# Fitting an antibody to a Fusarium cyanovirin-N domain

The surface this antibody covers is a patchwork of strands and loops, where tryptophans and tyrosines lie among cysteines, glycines and a few polar side chains. It belongs to a cyanovirin-N domain-containing protein from Fusarium.

Target sequence: MRPLSLLMALLPLSGAVKFELIKGTCDTGFHPEVPGSWSYGLIKRVGDDGCSGCNLQMERSDGVWYGRSPCNPCDGGIIYEFVPNGSGRNIYRAGNRNQIIGHCEGRNGPNSVCNGWNYSCSGAIHYICSVDEC

The binder is an antibody Fv, made of heavy-chain (HC) and light-chain (LC) variable domains, each with three binding loops, or CDRs.

Starting design: VH: QVQLVQSGAEVKKPGSSVKVSCKASGYTSFFSDIHWVRQAPGQGLEWIGVIALFNGQAAYNQKFKGRATITADKSTSTAYMELSSLRSEDTAVYYCARGAISSTESAGGRDVWGQGTLVTVSS VL: QIQLTQSPSSLSASVGDRVTITCSASSSVSDIYWYQQKPGKAPKAWIYKTSTLASGVPSRFSGSGSGTDYTLTISSLQPEDFATYYCQQRDSTNITFGGGTKVEIK

Co-folded model of the target and the binder:
Amino acid sequence: MRPLSLLMALLPLSGAVKFELIKGTCDTGFHPEVPGSWSYGLIKRVGDDGCSGCNLQMERSDGVWYGRSPCNPCDGGIIYEFVPNGSGRNIYRAGNRNQIIGHCEGRNGPNSVCNGWNYSCSGAIHYICSVDEC
Amino acid sequence: QVQLVQSGAEVKKPGSSVKVSCKASGYTSFFSDIHWVRQAPGQGLEWIGVIALFNGQAAYNQKFKGRATITADKSTSTAYMELSSLRSEDTAVYYCARGAISSTESAGGRDVWGQGTLVTVSS
Amino acid sequence: QIQLTQSPSSLSASVGDRVTITCSASSSVSDIYWYQQKPGKAPKAWIYKTSTLASGVPSRFSGSGSGTDYTLTISSLQPEDFATYYCQQRDSTNITFGGGTKVEIK
Repeated sequence: MRPLSLLMALLPLSGAVKFELIKGTCDTGFHPEVPGSWSYGLIKRVGDDGCSGCNLQMERSDGVWYGRSPCNPCDGGIIYEFVPNGSGRNIYRAGNRNQIIGHCEGRNGPNSVCNGWNYSCSGAIHYICSVDEC
Repeated sequence: QVQLVQSGAEVKKPGSSVKVSCKASGYTSFFSDIHWVRQAPGQGLEWIGVIALFNGQAAYNQKFKGRATITADKSTSTAYMELSSLRSEDTAVYYCARGAISSTESAGGRDVWGQGTLVTVSS
Repeated sequence: QIQLTQSPSSLSASVGDRVTITCSASSSVSDIYWYQQKPGKAPKAWIYKTSTLASGVPSRFSGSGSGTDYTLTISSLQPEDFATYYCQQRDSTNITFGGGTKVEIK
């Protein structure tokens, strides 16, 4: 019985999309009614403004980070899970740990400063990621 | 292209409350501050308050303290403004507007305004 | 809270005229922001941080000033410039607007 090895090479390859995972802190030293500081996370496309992108949630006790793909408005699209793996992270669709769809490498990136009407946030790139699906 | 879409016009009796919604769509920015501004017929612009969508924290014009409540649903990118104890002088078009995400904002039009919501308070 | 006084409250001018609108703050501010509003429409951001034109704003518009005194200038008024212009400050916790200047074409 011959293995069917044909046609797999004929499937078009999707282009990988690159993201940056940013982690930082916000402070409200300008407004006495707002609490002092808090953490934030951001998923953004490589090349986009350092204050753009979608919320990266980092509160889980198992160390898994998650959030929506910035390839769409942040209220649609794929929800990713970024699961620790060595010094990097494997990327899965939320709810589907059977298929890795990307990977993140650790990266110390430049700081970005994001100012709102009465608060300031400072973050840095922690990972550079490639995903097969956006 | 960012868009802000507001809920429809409302007619209210004095003493009641109104809640206006403002949904942000077509954007990828996590850092968005939503301002609420009103304009009475034939009058200028009056700032009501602001909310940061990412953490839900709001601040208010002192004039509206105790009557205005600004909230947000981060999962739907929607801000809400509720004004209670309505009076006839609260009749106005209520606008939401997206503020700049940084005090060092680059040149170009980053401010986006909703279409406005007419609230009429009549006895 | 910082009060903004615009002058004049209204003006009437001919196409091609130079128009200057002033915005005076009750105490020093870092920058003034300008908005254009046409009847029945939401305001549009027009000038950021005193002098930076918003995207799509014609180069006949300019802004200047410092401290308490700021101006918006239209070098050669066009028919489409009929609108009300508002200044805004963001320095205090209470953001405030000027009373507006209505520009009418003769």

All structures and outcomes here are computed, and no binding has been measured. Each step mutates the baseline, meaning the best design so far. Numbering runs sequentially along each chain, and residues without an HC or LC label belong to the target.

## Step 1: HC His35, Val50 and Ser103

Do leucine in place of HC His35, tryptophan in place of HC Val50 and valine in place of HC Ser103 reduce predicted affinity?

Prediction: No, affinity seems steady, and the starting design remains the baseline.

The mutations span all three heavy-chain CDRs. Neither design can be placed reliably on the target, so contacts offer no explanation.

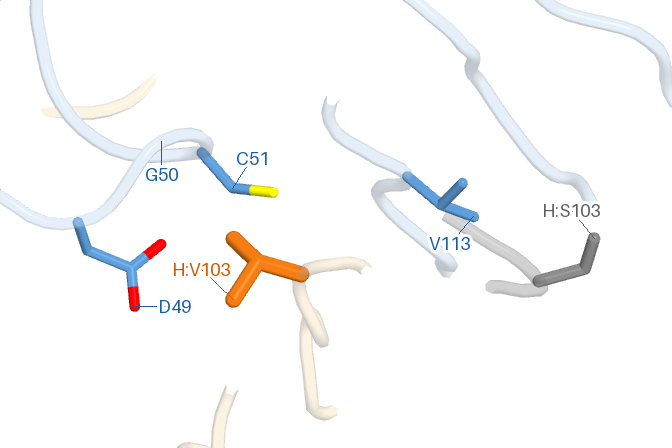
Valine (orange) in place of HC Ser103 (gray), with target Asp49, Gly50, Cys51 and Val113 (blue) and the old binder overlaid on the new pose. Here and below, any dashes link polar atoms that lie close in one sampled model; only those that persist from model to model count as bonds in the text.

## Step 2: HC Ala52 and Phe54

What is the net effect of leucine in place of HC Ala52 and methionine in place of HC Phe54?

Prediction: A net gain in binding. Both mutations enter the baseline.

A credible pose emerges, with the CDR-H2 leucine against target Trp38 and Tyr119 and the methionine against Cys26 and Trp38. Leucine plausibly covers aromatic surface beyond alanine's reach, though either mutation could be responsible.

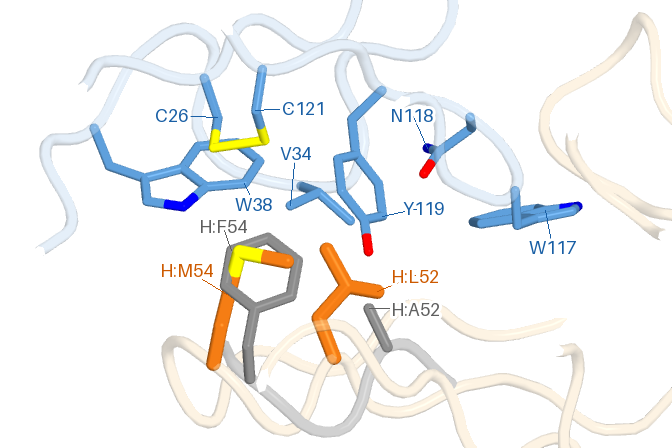
Leucine in place of HC Ala52 and methionine in place of HC Phe54, with target Cys26, Trp38 and Tyr119.

## Step 3: HC Tyr27

Would you expect methionine in place of HC Tyr27 to help engage the target?

Prediction: No, engagement seems unaffected. The baseline stays.

This CDR-H1 position loses its packing against target Cys74 and Asp75 but keeps its backbone hydrogen bond with Cys74. The main chain may matter more here than the ring.

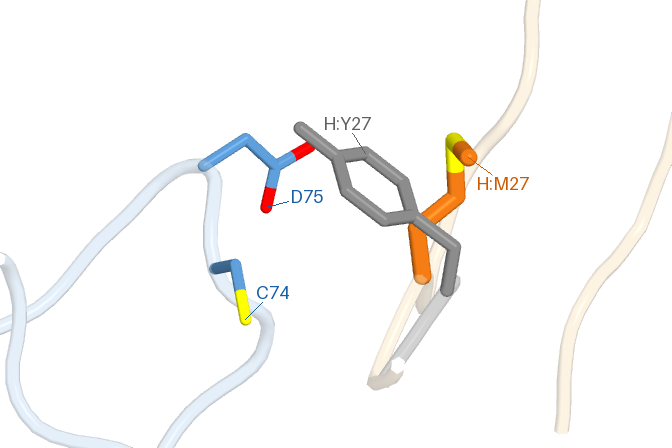
Methionine in place of HC Tyr27, with target Cys74 and Asp75.

## Step 4: HC Phe30 and Ala107

Is a variant with arginine in place of HC Phe30 and threonine in place of HC Ala107 worth pursuing?

Prediction: Not for binding, which looks unchanged. Neither is kept.

Arginine retains phenylalanine's contact with target Asn55 but loses Leu42, Cys54 and a backbone bond to Gly53. Threonine gives up a glancing contact with Asn115. New contacts elsewhere, including HC Asp111 with target Trp117, may compensate.

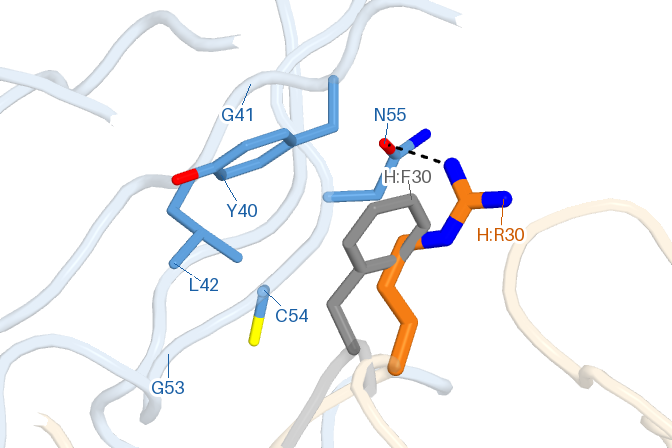
Arginine in place of HC Phe30, with target Leu42, Gly53, Cys54 and Asn55.

## Step 5: HC Ser103 and LC Asp91

Would aspartate in place of HC Ser103 and tyrosine in place of LC Asp91 strengthen the modelled grip?

Prediction: No, binding stays roughly level, and the baseline holds.

The CDR-H3 serine hydrogen-bonds to target Asp49. Aspartate, perhaps repelled by the like charge, only grazes Asn115, suggesting that bonding to Asp49 is dispensable here. LC position 91 makes no lasting contact either way.

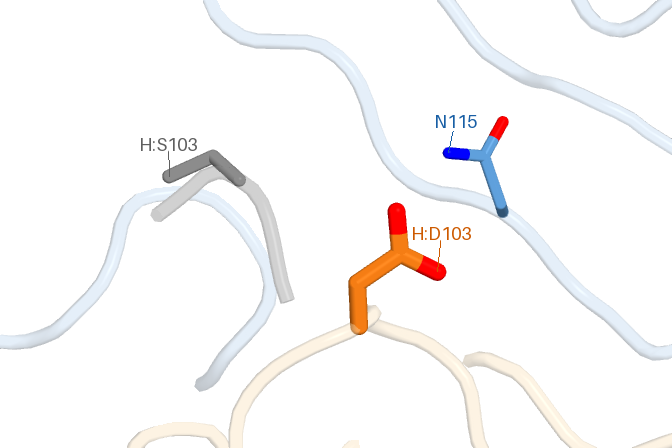
Aspartate in place of HC Ser103, with target Asn115 and the old binder overlaid on the new pose.

## Step 6: HC Tyr27

Is the interaction likely to be reinforced by leucine in place of HC Tyr27?

Prediction: No, it is likely left as is. Tyrosine stays.

Like methionine, leucine preserves the backbone bond with target Cys74 and loses the ring's packing, again suggesting a tolerant position.

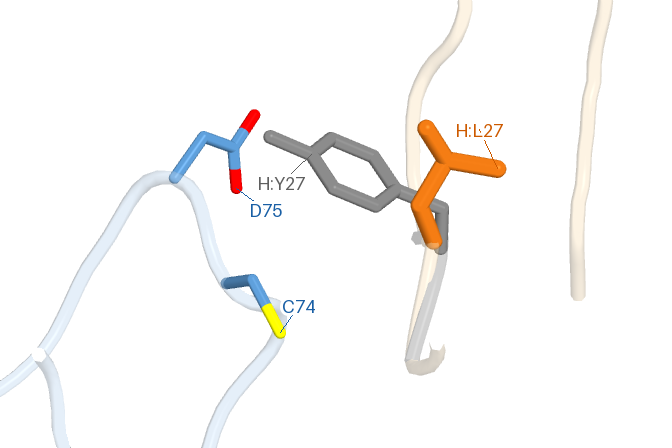
Leucine in place of HC Tyr27, with target Cys74 and Asp75.

## Step 7: HC Met54, Ser106 and Arg110

Do phenylalanine in place of HC Met54, arginine in place of HC Ser106 and tyrosine in place of HC Arg110 reduce predicted affinity?

Prediction: No, affinity seems to increase. All three carry forward.

The restored phenylalanine trades target Cys26 for Tyr40 and keeps Trp38, putting a ring among rings. Neither CDR-H3 position holds the target before or after, yet their loop changes partners. Its bonds to Asp49 disappear, HC Ile101 meets target Cys114, and HC Ser102 pairs backbones with target Asn115. No single mutation can take the credit.

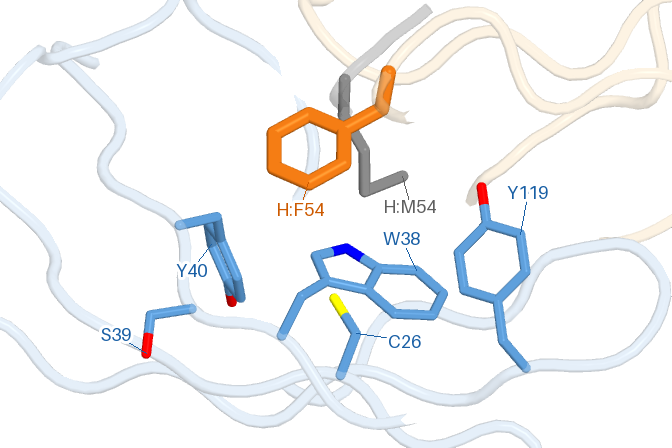
Phenylalanine in place of HC Met54, with target Cys26, Trp38, Tyr40 and Tyr119.

## Step 8: HC Gln57 and LC Ser92

What is the net effect of methionine in place of HC Gln57 and tyrosine in place of LC Ser92?

Prediction: No net effect on binding, so neither is adopted.

In CDR-H2, methionine rests against target Val34 just as the similarly sized glutamine does. LC position 92 finds no steady partner with either side chain.

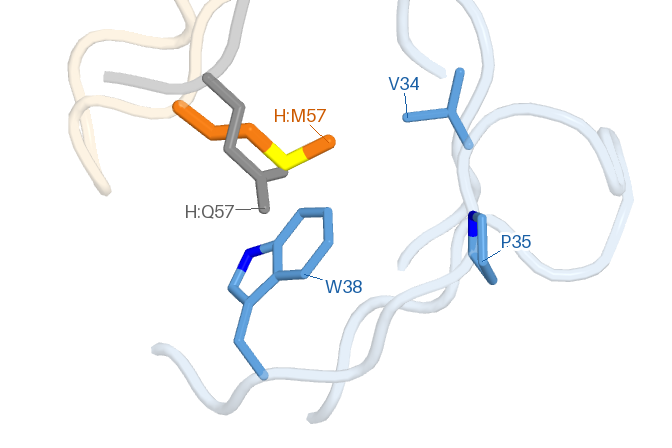
Methionine in place of HC Gln57, with target Val34, Pro35 and Trp38.

## Step 9: HC Leu52, HC Ile101 and LC Ile95

Would you expect alanine in place of HC Leu52, glycine in place of HC Ile101 and alanine in place of LC Ile95 to help?

Prediction: No, they should hinder engagement. The baseline stands.

Each mutation trims a hydrophobic side chain, and they lose target Trp38, Cys114 and Trp117, respectively. Hydrogen bonds to Asp49 return but apparently cannot make up for the combined losses.

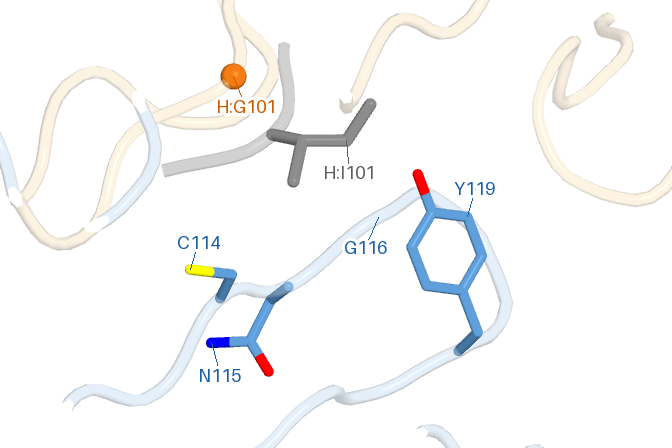
Glycine in place of HC Ile101, with target Cys114, Asn115, Gly116 and Tyr119.

## Step 10: HC Thr28, Phe30 and Asp33

Is a variant with histidine in place of HC Thr28, serine in place of HC Phe30 and histidine in place of HC Asp33 worth pursuing?

Prediction: No, it is expected to bind worse and is set aside.

These CDR-H1 positions keep their bonds to target Gly53 and Tyr119, and HC His28 adds packing against Asn72 and Pro73. However, the aspartate's bond to the Trp117 backbone disappears, and HC Trp47 and HC Ile101 lose target Trp117 and Cys114, respectively. Such mixed changes leave the cause unclear.

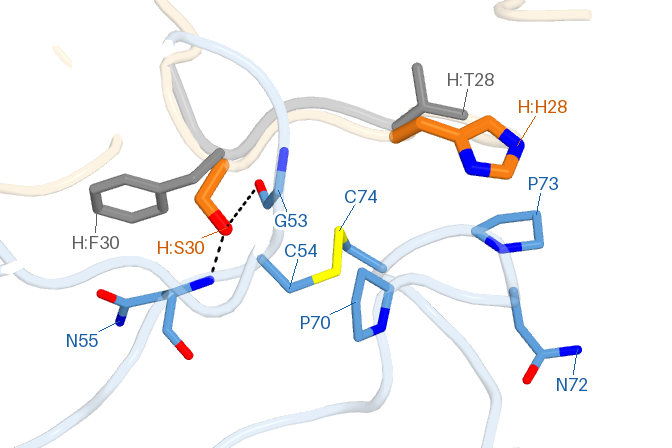
Histidine in place of HC Thr28 and serine in place of HC Phe30, with target Gly53, Asn55, Asn72 and Pro73.

## Step 11: LC Arg90

Would threonine in place of LC Arg90 strengthen the modelled grip?

Prediction: Yes, it strengthens binding greatly and joins the baseline.

The CDR-L3 arginine hydrogen-bonds to the backbone of target Gly116 and Trp117, whereas threonine bonds to Trp117 through its own backbone. Elsewhere, HC Phe30 gains target Tyr40 and HC Ile101 gains target Cys51. A compact, uncharged residue may let the whole interface settle more snugly.

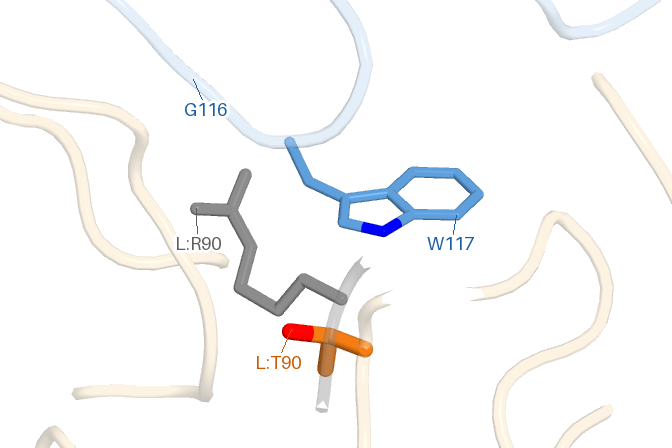
Threonine in place of LC Arg90, with target Gly116 and Trp117.

## Step 12: HC Asp33 and LC Ser92

Is the interaction likely to be reinforced by proline in place of HC Asp33 and alanine in place of LC Ser92?

Prediction: No, it is likely to be severely undermined. Both are dropped.

Aspartate lies against target Tyr119 and hydrogen-bonds to it, while proline only brushes it. Proline also constrains the backbone, perhaps explaining why CDR-H1 loses contacts with Cys74 and Asp75. LC position 92 skims Trp117 either way, making proline the likelier cause.

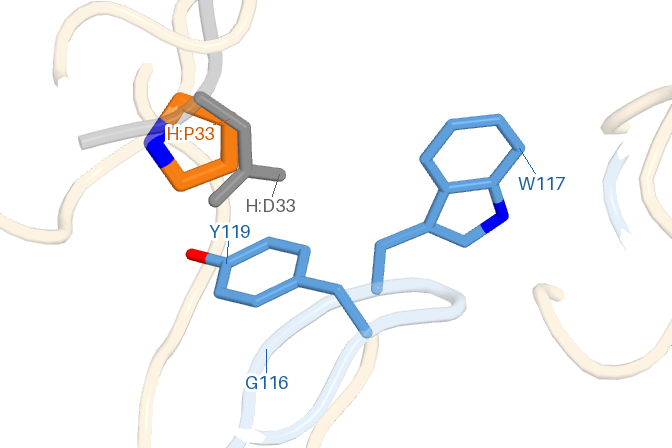
Proline in place of HC Asp33, with target Gly116, Trp117 and Tyr119.

## Step 13: HC Ala59 and Ser102

Do valine in place of HC Ala59 and alanine in place of HC Ser102 reduce predicted affinity?

Prediction: Yes, affinity seems to decrease. The baseline is unchanged.

In CDR-H2, valine exchanges packing against target His31 for faint contacts with Glu33, Val34 and Trp117. HC Ala102 still pairs backbones with Asn115, but its main chain no longer bonds to that residue's side chain. Either loss could contribute.

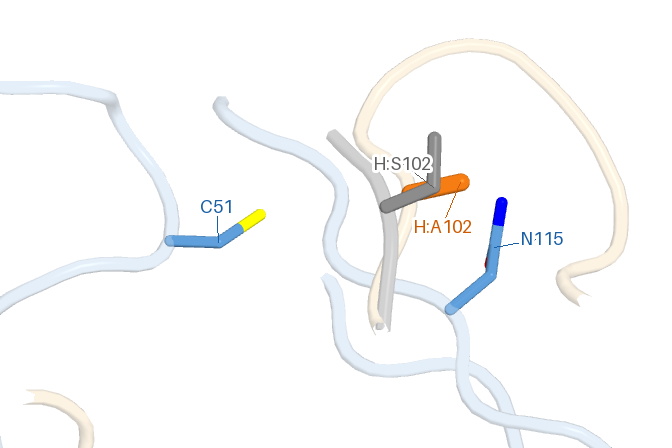
Alanine in place of HC Ser102, with target Cys51 and Asn115.

## Step 14: HC His35, Gln57 and Arg106

What is the net effect of phenylalanine in place of HC His35 and tyrosine in place of both HC Gln57 and HC Arg106?

Prediction: A large net loss in binding. None is kept.

Phenylalanine maintains histidine's contact with target Trp117, HC Tyr57 adds Glu33 and Pro35, and HC position 106 stays unengaged. Meanwhile, HC Trp47 in the framework loses target Trp117, and HC Asn55 loses target Trp38. Crowding is possible, but the contacts do not explain so large a drop.

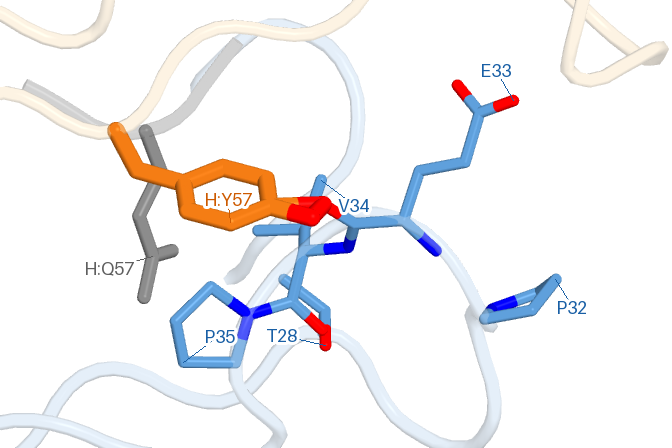
Tyrosine in place of HC Gln57, with target Glu33, Val34 and Pro35.

## Step 15: HC Glu105 and LC Thr90

Would you expect threonine in place of HC Glu105 and methionine in place of LC Thr90 to help?

Prediction: No, they should hinder engagement. The baseline holds.

HC position 105 keeps its backbone bond to target Asn115. Methionine leans on Trp117 but loses the hydrogen bond to it. As with arginine, a long side chain may fit poorly here, although this pair does not isolate the effect.

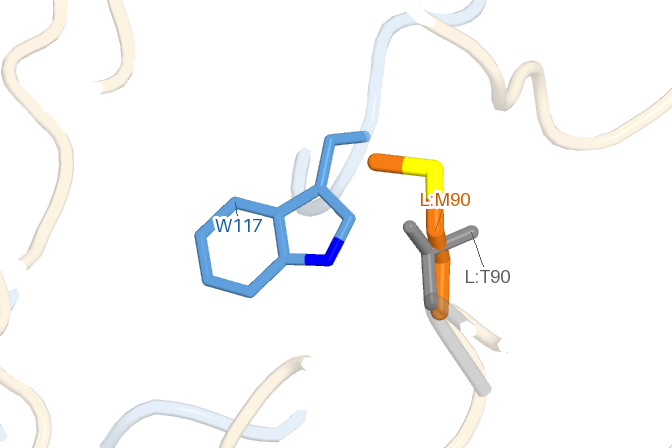
Methionine in place of LC Thr90, with target Trp117.

## Step 16: HC Gly26 and Ser103

Is a variant with tyrosine in place of HC Gly26 and glycine in place of HC Ser103 worth pursuing?

Prediction: No, it is expected to bind worse and is not adopted.

Tyrosine keeps the backbone bond to target Asp75 and adds Pro73. Glycine loses serine's hold on Asp49 and Gly50, while HC Phe30 and HC Phe31 shed some packing. Since earlier variants tolerate losing Asp49, altered loop flexibility may be the better explanation.

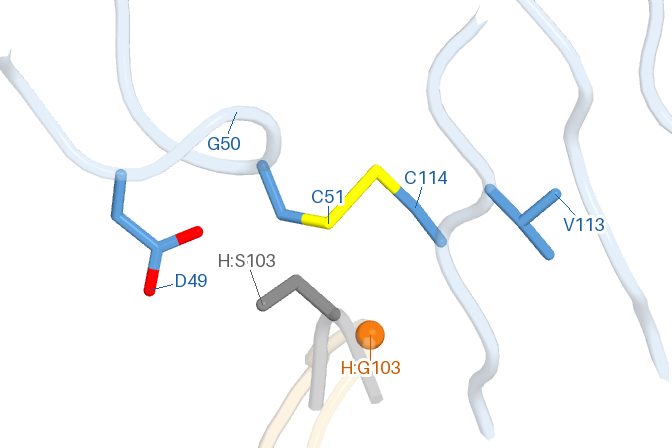
Glycine in place of HC Ser103, with target Asp49, Gly50, Cys51 and Cys114.

## What this target wants

The best design in the series comes from step 11, with a confidently modelled interface and far better predicted binding than the start. It carries leucine in place of HC Ala52, arginine in place of HC Ser106, tyrosine in place of HC Arg110 and threonine in place of LC Arg90.

Final design: VH: QVQLVQSGAEVKKPGSSVKVSCKASGYTSFFSDIHWVRQAPGQGLEWIGVILLFNGQAAYNQKFKGRATITADKSTSTAYMELSSLRSEDTAVYYCARGAISSTERAGGYDVWGQGTLVTVSS VL: QIQLTQSPSSLSASVGDRVTITCSASSSVSDIYWYQQKPGKAPKAWIYKTSTLASGVPSRFSGSGSGTDYTLTISSLQPEDFATYYCQQTDSTNITFGGGTKVEIK

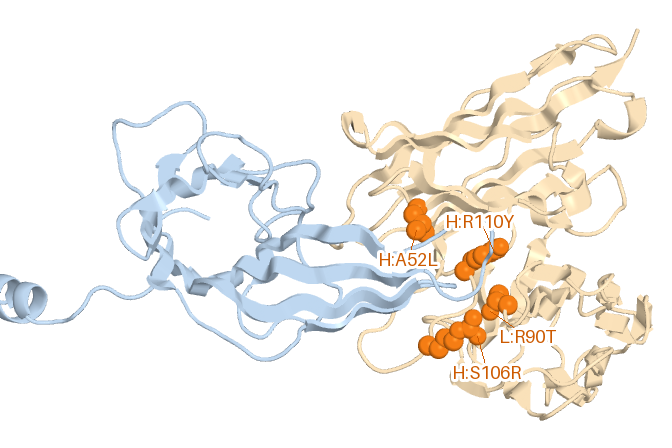
The final complex, with the target pale blue, the binder pale orange and side chains that differ from the start as orange spheres.

The predictions favor a close fit around the target's aromatic residues. Target Trp117 is surrounded by HC His35, HC Trp47, HC Val50 and LC Ile95, with compact threonine preferred at LC position 90. Hydrophobic HC Leu52 spans target Trp38 and Tyr119, while HC Asp33 gives that tyrosine a hydrogen-bond partner.

They also favor hydrophobic cover over target Tyr40, Leu42 and the nearby cysteines, shared among HC Phe30, HC Phe31 and HC Ile101. Backbone bonds tie CDR-H1 to target Gly53 and Cys74, and CDR-H3 to Asn115, leaving some side-chain freedom at HC position 27.

The predictions disfavor long side chains at LC position 90. On the less certain evidence of combined mutations, they also argue against proline at HC position 33, trimming the hydrophobic contacts, adding bulk at HC positions 35, 57 and 59, and adding or removing glycines in the contacting loops.